Side-chain preferences of a nanobody against a toprim domain-containing protein

The surface that this nanobody covers on its target, a toprim domain-containing protein from Mycobacteroides abscessus, runs along a helix, through a short loop and onto a strand, with the end of the target chain lying alongside. All structures and binding outcomes described here are computational estimates, and none has been measured.

The target sequence is: MTVAGDRPRLYNTLSLWKPVETVAITEGELDAIAAESCGTRAVGVPGATSWQRYFREPFLGYQTVYILADGDEAGIQFANTVASDLPNARIVPMPKGSDVNDFVLREGREALKDRLK

The starting nanobody sequence is: EVQLVESGGGLVQPGGSLRLSCAASGFTFEHYAFSWVRQAPGKGLEWVATIRALFDITYYVDSVKGRFTISRDNAKKSLYLQMNSLRAEDTAVYYCARSMIIYDGGEDPVEIQHRGQGTLVTVSS

A model of the two together, with the target as the first chain:
């Protein structure tokens, strides 16, 4: 009889999964680290010119995906590029001239969480 | 550089129709939401309609619902406003705008990023 390699069955996974969590997207890893330091789950993704539609797939299971957009034209381009592929996305722009790290340093950790309520 | 060029304005009688067009260039058109805003003589800017990038979802100010239709053609990089049953109070300069629907603590306001030079619509008998 087989003894090695027995694993628990996975069943009813889709019926048991409810997408109740949120996640943030940032342009690049440094802003994702800043967002996570505030207690917000965050993923850094490639910028607008490197984003591919299939990158959306890990995010489609979340209830809401917040796109934390840098407060300049490149950040606006990034946010719109990503949001055009993600039906569950909501764009949260940083103040003009600020990235996520700048916002957190200036306004504090709770300020970022308050933007995402 | 972002460019938005409106056309199709003119003089029209009440009850008439007019179709505004907006040609866009300098950015990836299909990734953005667009709005029409208008400014009546002596008044501030009024939001008229917005169309989203995904699914072409549309929103209208109550005063134009059922009369105006916003649409887009991604292949032609063009935005349109079909205006029917025009009334004197629709007289305004109409602006095409690249816009962004943002999240602001439980609200989703429309932020205007760029707008064109405008096209005048006059509704008068």
């Amino acid at each position: 009889m087989t003894v090695a390699g027995d694993r628990p069955r996975l069943y009813n996974t889709l019926s048991l999964w409810k997408p109740v969590e949120t996640v943030a997207i940032t342009e690049g890893e440094l802003d994702a680290i800043a967002a996570e330091s505030c207690g917000t789950r965050a993923v850094g993704v490639p910028g607008a010119t490197s984003w591919q539609r299939y990158f959306r797939e890990p995010f489609l299971g979340y209830q809401t995906v917040y796109i934390l957009a840098d407060g300049d034209e490149a950040g606006i381009q990034f946010a719109n590029t990503v949001a055009s592929d993600l039906p569950n996305a909501r764009i949260v722009p940083m103040p003009k001239g600020s990235d996520v790290n700048d916002f957190v340093l200036r306004e504090g950790r709770e300020a970022l969480k308050d933007r995402l309520k | 550089e972002v460019q938005l060029v409106e056309s199709g304005g003119g003089l029209v009688q009440p009850g008439g129709s007019l179709r505004l067009s907006c040609a866009a260039s300098g950015f990836t058109f299909e990734h953005y939401a667009f709005s029409w805003v208008r400014q009546a003589p002596g008044k501030g800017l009024e939001w008229v309609a917005t169309i989203r990038a995904l699914f072409d979802i549309t929103y209208y100010v109550d005063s134009v619902k059922g009369r105006f239709t916003i649409s887009r053609d991604n292949a032609k990089k063009s935005l349109y406003l079909q205006m029917n049953s025009l009334r004197a109070e629709d007289t305004a300069v109409y602006y095409c705008a690249r816009s962004m629907i943002i999240y602001d603590g439980g609200e989703d306001p429309v932020e205007i990023q760029h707008r064109g030079q405008g096209t005048l619509v006059t509704v008068s008998s």

Residues are numbered sequentially along each chain, without an antibody numbering scheme. Each variant is made from, and compared with, the best design so far, called the current lead.

The first variant carries H31Q in CDR1, where the binder's histidine rests against target helix residue T81 and forms a hydrogen bond with it. For this binder, H31Q is predicted to hinder binding. The variant cannot be placed reliably on the target, so its contacts are unknown. Glutamine can also form hydrogen bonds, which suggests that the shape of the ring matters.

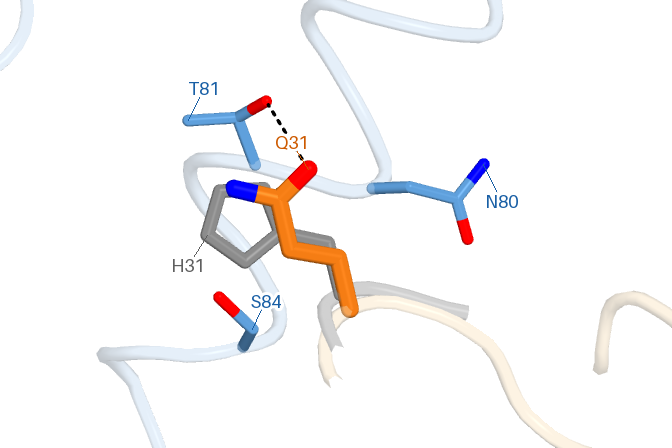
H31Q near target N80, T81 and S84, with the old side chain in gray, the new one in orange and target residues in blue. Throughout, dashed lines are the polar contacts of just the one model drawn; the description keeps to bonds found in a majority of the models.

R98P/G105D alters CDR3, where binder R98 forms a salt bridge with target E73 and G105 grazes target R115 and K117. Should this pair be adopted, the target is expected to be held far more weakly. No dependable model of the complex emerges. Proline may distort the base of the loop, or aspartate may restrict a turn that needs glycine, but the two effects cannot be separated.

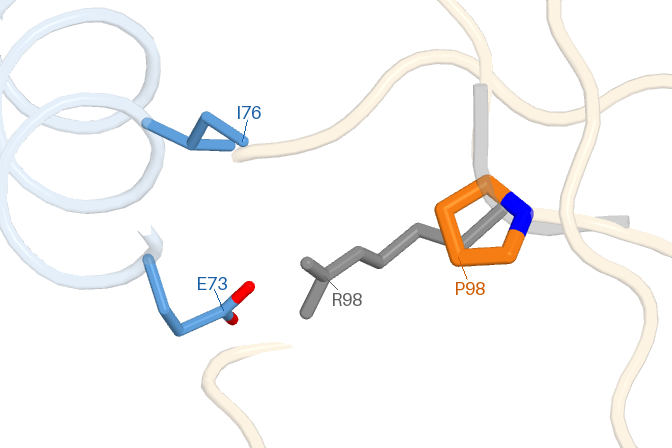
R98P with target E73 and I76, the variant laid onto the earlier design's pose.

M100H/I102M replaces two hydrophobic CDR3 residues: M100 lies against target I76 and I91, and I102 against target P93. The prediction flags a large possible loss of affinity. The binding geometry is left uncertain. A polar histidine plausibly suits the isoleucines poorly, although the change at position 102 could also be responsible.

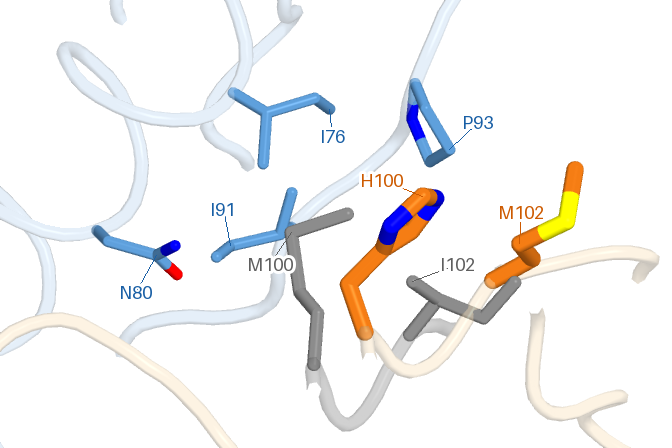
M100H/I102M with target I76, N80, I91 and P93.

Q113D changes a residue near the end of CDR3 that only brushes target I76 and N80. For this variant, the computed affinity declines. There is no trustworthy pose to inspect, but a negative charge beside the nonpolar I76 would probably be costly to strip of water. The starting design remains the current lead.

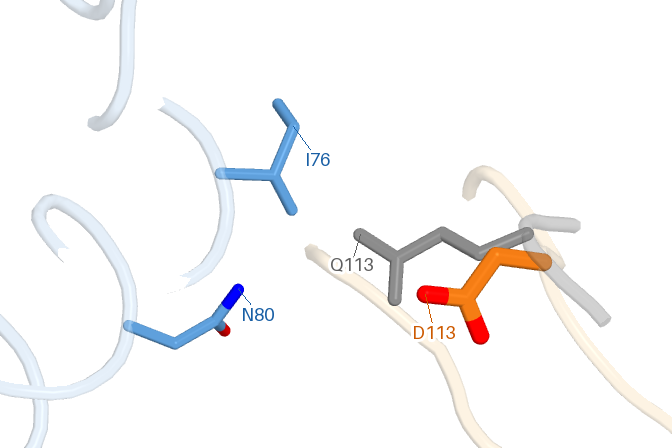
Q113D with target I76 and N80.

L54R lies in CDR2, where the leucine leans on target loop residue P87. The bottom line is much improved predicted binding, and the variant becomes the current lead. The arginine forms a salt bridge with target D85 and lies against S84, despite approaching the like charge of target R53. Binder R52 also gains hydrogen bonds to the backbone of target L86 and P87, and binder A53 meets S84. The charge pair probably helps to seat the whole of CDR2 on the end of the helix.

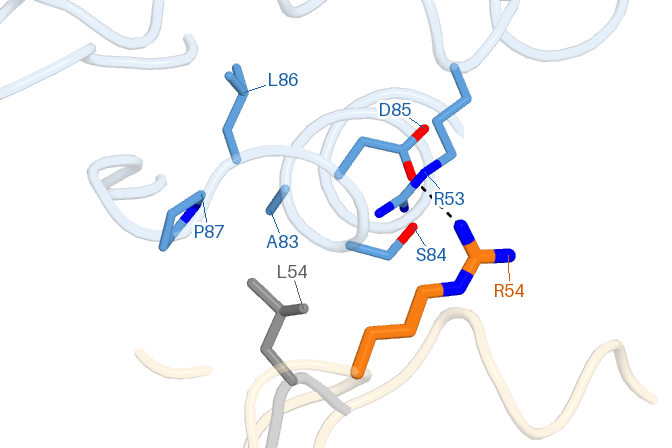
L54R with target R53, S84, D85, L86 and P87.

D104Y replaces a CDR3 aspartate that has no persistent contact with the target. In this binder, the mutation is modelled as roughly binding-neutral, and the current lead is unchanged. The tyrosine lies against target R115, and the backbone of binder Y103 gains a hydrogen bond to the same residue. These additions appear to be worth little on their own.

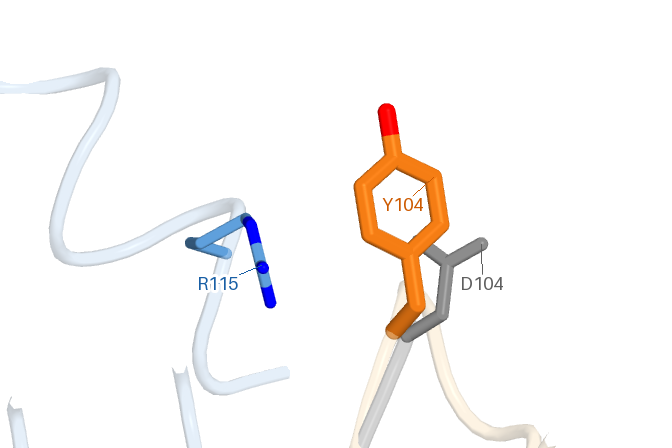
D104Y with target R115.

H31Q/F55M changes both the histidine beside target T81 and a CDR2 phenylalanine that spreads across target S84, D85, L86 and P87. With these mutations, the target is predicted to be held far more weakly. Q31 only skims target N80, T81 and S84, while M55 retains just P87. Since H31Q is unfavorable alone in the starting design, it probably contributes here, and the share due to F55M is unknown.

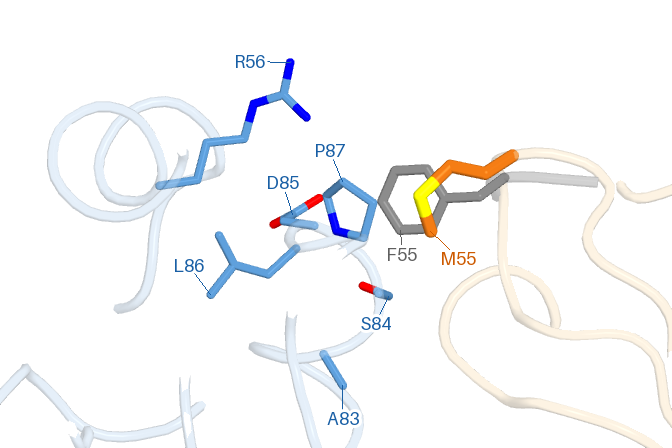
F55M with target S84, D85, L86 and P87.

R54L/F55Y restores leucine in place of the arginine paired with target D85, and adds a hydroxyl to the ring covering target S84 through P87. The calculation flags a possible loss of affinity. L54 now occupies that stretch, leaving Y55 in only glancing contact with P87. Removal of the salt bridge is a likely cause, although the tyrosine's effect is not isolated.

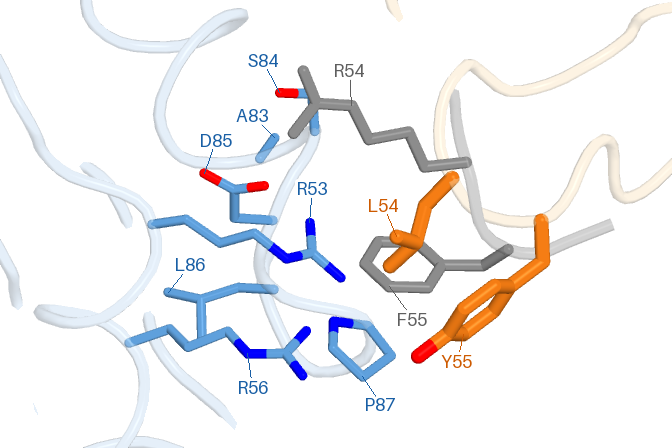
R54L/F55Y with target R53, S84, D85, L86 and P87.

R98K shortens the CDR3 side chain that pairs with target E73 while keeping its charge. For this variant, the predicted affinity holds about steady, and the mutation is not carried forward. The lysine makes no lasting target contact, so the salt bridge seems dispensable. The loss with R98P/G105D therefore more likely reflects the proline itself or the change at position 105.

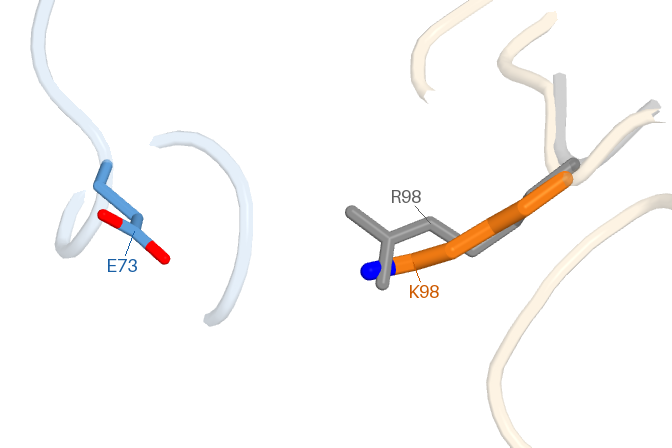
R98K with target E73.

D104Y/Q113L combines the earlier tyrosine substitution, at an aspartate without stable contacts, with leucine in place of the glutamine bordering target I76 and N80. The net result is improved modelled binding, and both mutations enter the current lead. Y104 again meets target R115, while L113 settles against I76. Because D104Y alone changes little in the same background, the gain points to Q113L, at least alongside Y104. A hydrophobic contact with I76 would also explain why leucine is favored here and aspartate is not.

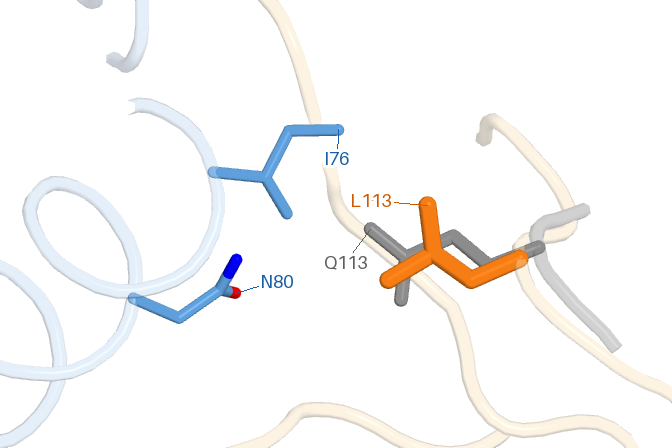
Q113L with target I76 and N80.

F34M alters a CDR1 residue that makes no sustained contact with the target. For this binder, F34M is predicted to help binding, and it joins the current lead. The methionine does not engage the target either, but binder R52 gains a hydrogen bond to the backbone of target A83, and R54 gains hydrogen bonds to the backbone and side chain of target S84. The effect seems indirect, perhaps a change in the nanobody's internal packing that adjusts CDR2.

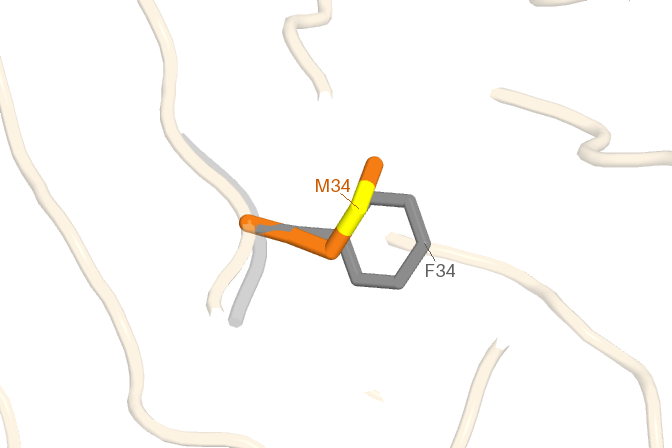
F34M, with no target residue close enough to be drawn.

S99Q enlarges a CDR3 serine that lightly touches target N80. Should it be adopted, the target is expected to be held far more weakly. The glutamine finds no stable partner on the target. Binder R54 trades its hydrogen bond to the side chain of target S84 for simple packing, and the backbone of binder Y103 loses its bond to target R115. Changes in both loops suggest that the larger residue disturbs their arrangement.

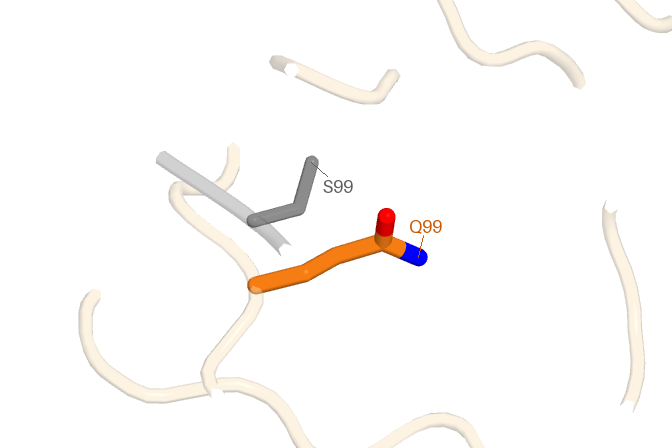
S99Q, with no target residue near enough to appear.

Y32I replaces the CDR1 tyrosine that rests on target N80. The model flags a large possible drop in affinity. Isoleucine scarcely reaches N80, and binder H31 loses its hydrogen bond to target T81 while picking up contact with S84, which binder A53 no longer touches. The broad aromatic ring probably both covers N80 and positions its neighbors along the helix.

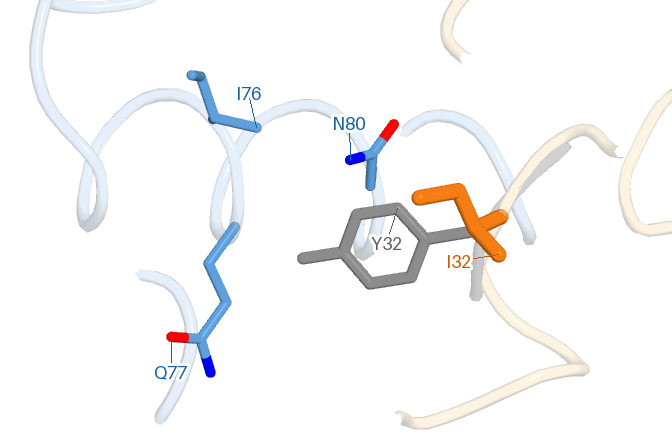
Y32I with target I76, Q77 and N80.

Y103F removes the hydroxyl from a CDR3 tyrosine nestled among target Y66, R90, V92, L116 and K117. This tyrosine hydrogen-bonds to the backbone of K117, while its own backbone bonds to target R115 and to the backbone of target I91. For the Y103F variant, the computed affinity is about unchanged, and the current lead keeps tyrosine. Phenylalanine preserves the packing and the I91 bond but loses the bonds to R115 and K117, implying that these contribute little.

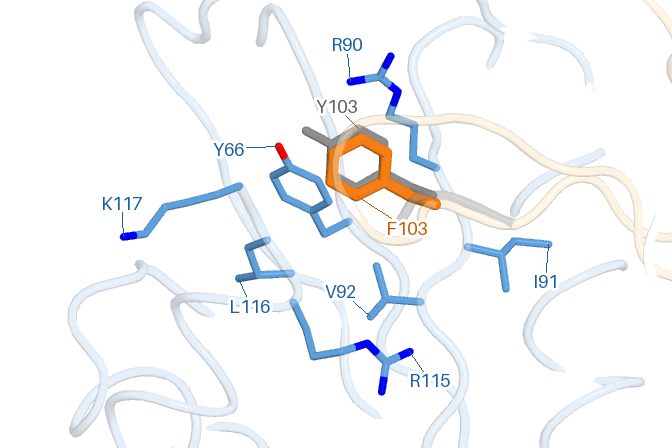
Y103F with target Y66, R90, I91, V92, R115, L116 and K117, the old binder laid onto the new pose.

F55V puts a small branched side chain in place of the CDR2 ring spanning target S84 through P87. On balance, predicted binding is essentially unaffected, and phenylalanine stays. Valine touches only P87, and binder R54 loses its hydrogen bond to the S84 backbone. The reduced contact does not explain the neutral result, which suggests that ring loss alone cannot account for the outcome of H31Q/F55M.

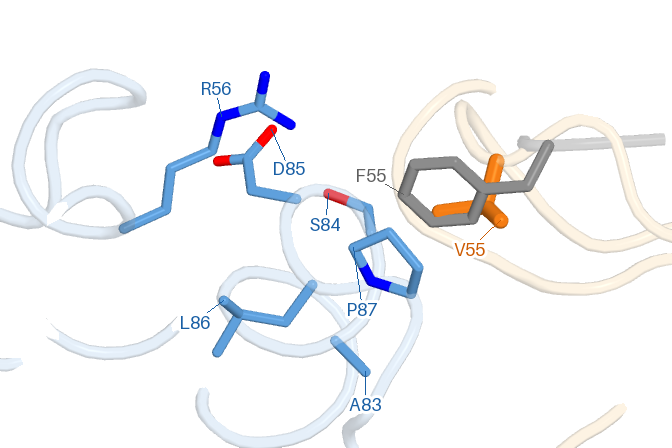
F55V with target S84, D85, L86 and P87.

G106I/D108W changes a CDR3 glycine at the fringe of target K117 and the aspartate that forms a salt bridge with target R90. In this binder, the pair is predicted to hinder binding and is not retained. I106 has no consistent target contact, W108 lies against R90, and the backbone of binder Y103 loses its bond to target R115. Either the missing charge pair or a stiffer loop could be responsible.

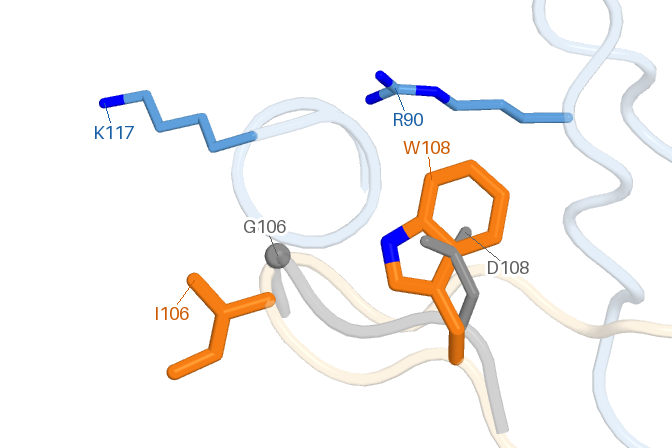
G106I/D108W with target R90 and K117.

The best design overall carries F34M/L54R/D104Y/Q113L. It is predicted to bind far better than the starting design, and its interface is modelled with confidence.

Its sequence is: EVQLVESGGGLVQPGGSLRLSCAASGFTFEHYAMSWVRQAPGKGLEWVATIRARFDITYYVDSVKGRFTISRDNAKKSLYLQMNSLRAEDTAVYYCARSMIIYYGGEDPVEILHRGQGTLVTVSS

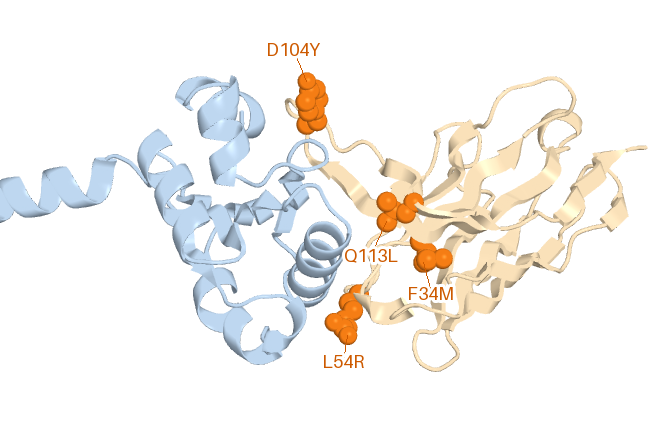
The whole final complex, with the target in pale blue, the binder in pale orange and the side chains that differ from the start as orange spheres.

Along the target helix, the predictions favor histidine at binder position 31 against T81, tyrosine at 32 against N80, and a hydrophobic leucine at 113 beside I76. At the end of that helix they strongly favor arginine at binder position 54, paired with target D85 and supported by hydrogen bonds from binder R52 to the target backbone. On the strand, the favored designs set an aromatic ring, tyrosine or phenylalanine, at binder position 103, with its backbone bonded to target I91. They also keep the binder's hydrophobic M100 and I102, and its acidic D108 opposite target R90, although the evidence for these comes only from paired mutations.

Behind the interface, the predictions favor methionine over phenylalanine at binder position 34 and the small serine over glutamine at 99. They tolerate valine at 55, lysine at 98, and either aspartate or tyrosine at 104. They argue against glutamine at 31, isoleucine at 32 and a negative charge at 113, and, less conclusively, against proline at 98 or replacing the CDR3 glycines at 105 and 106.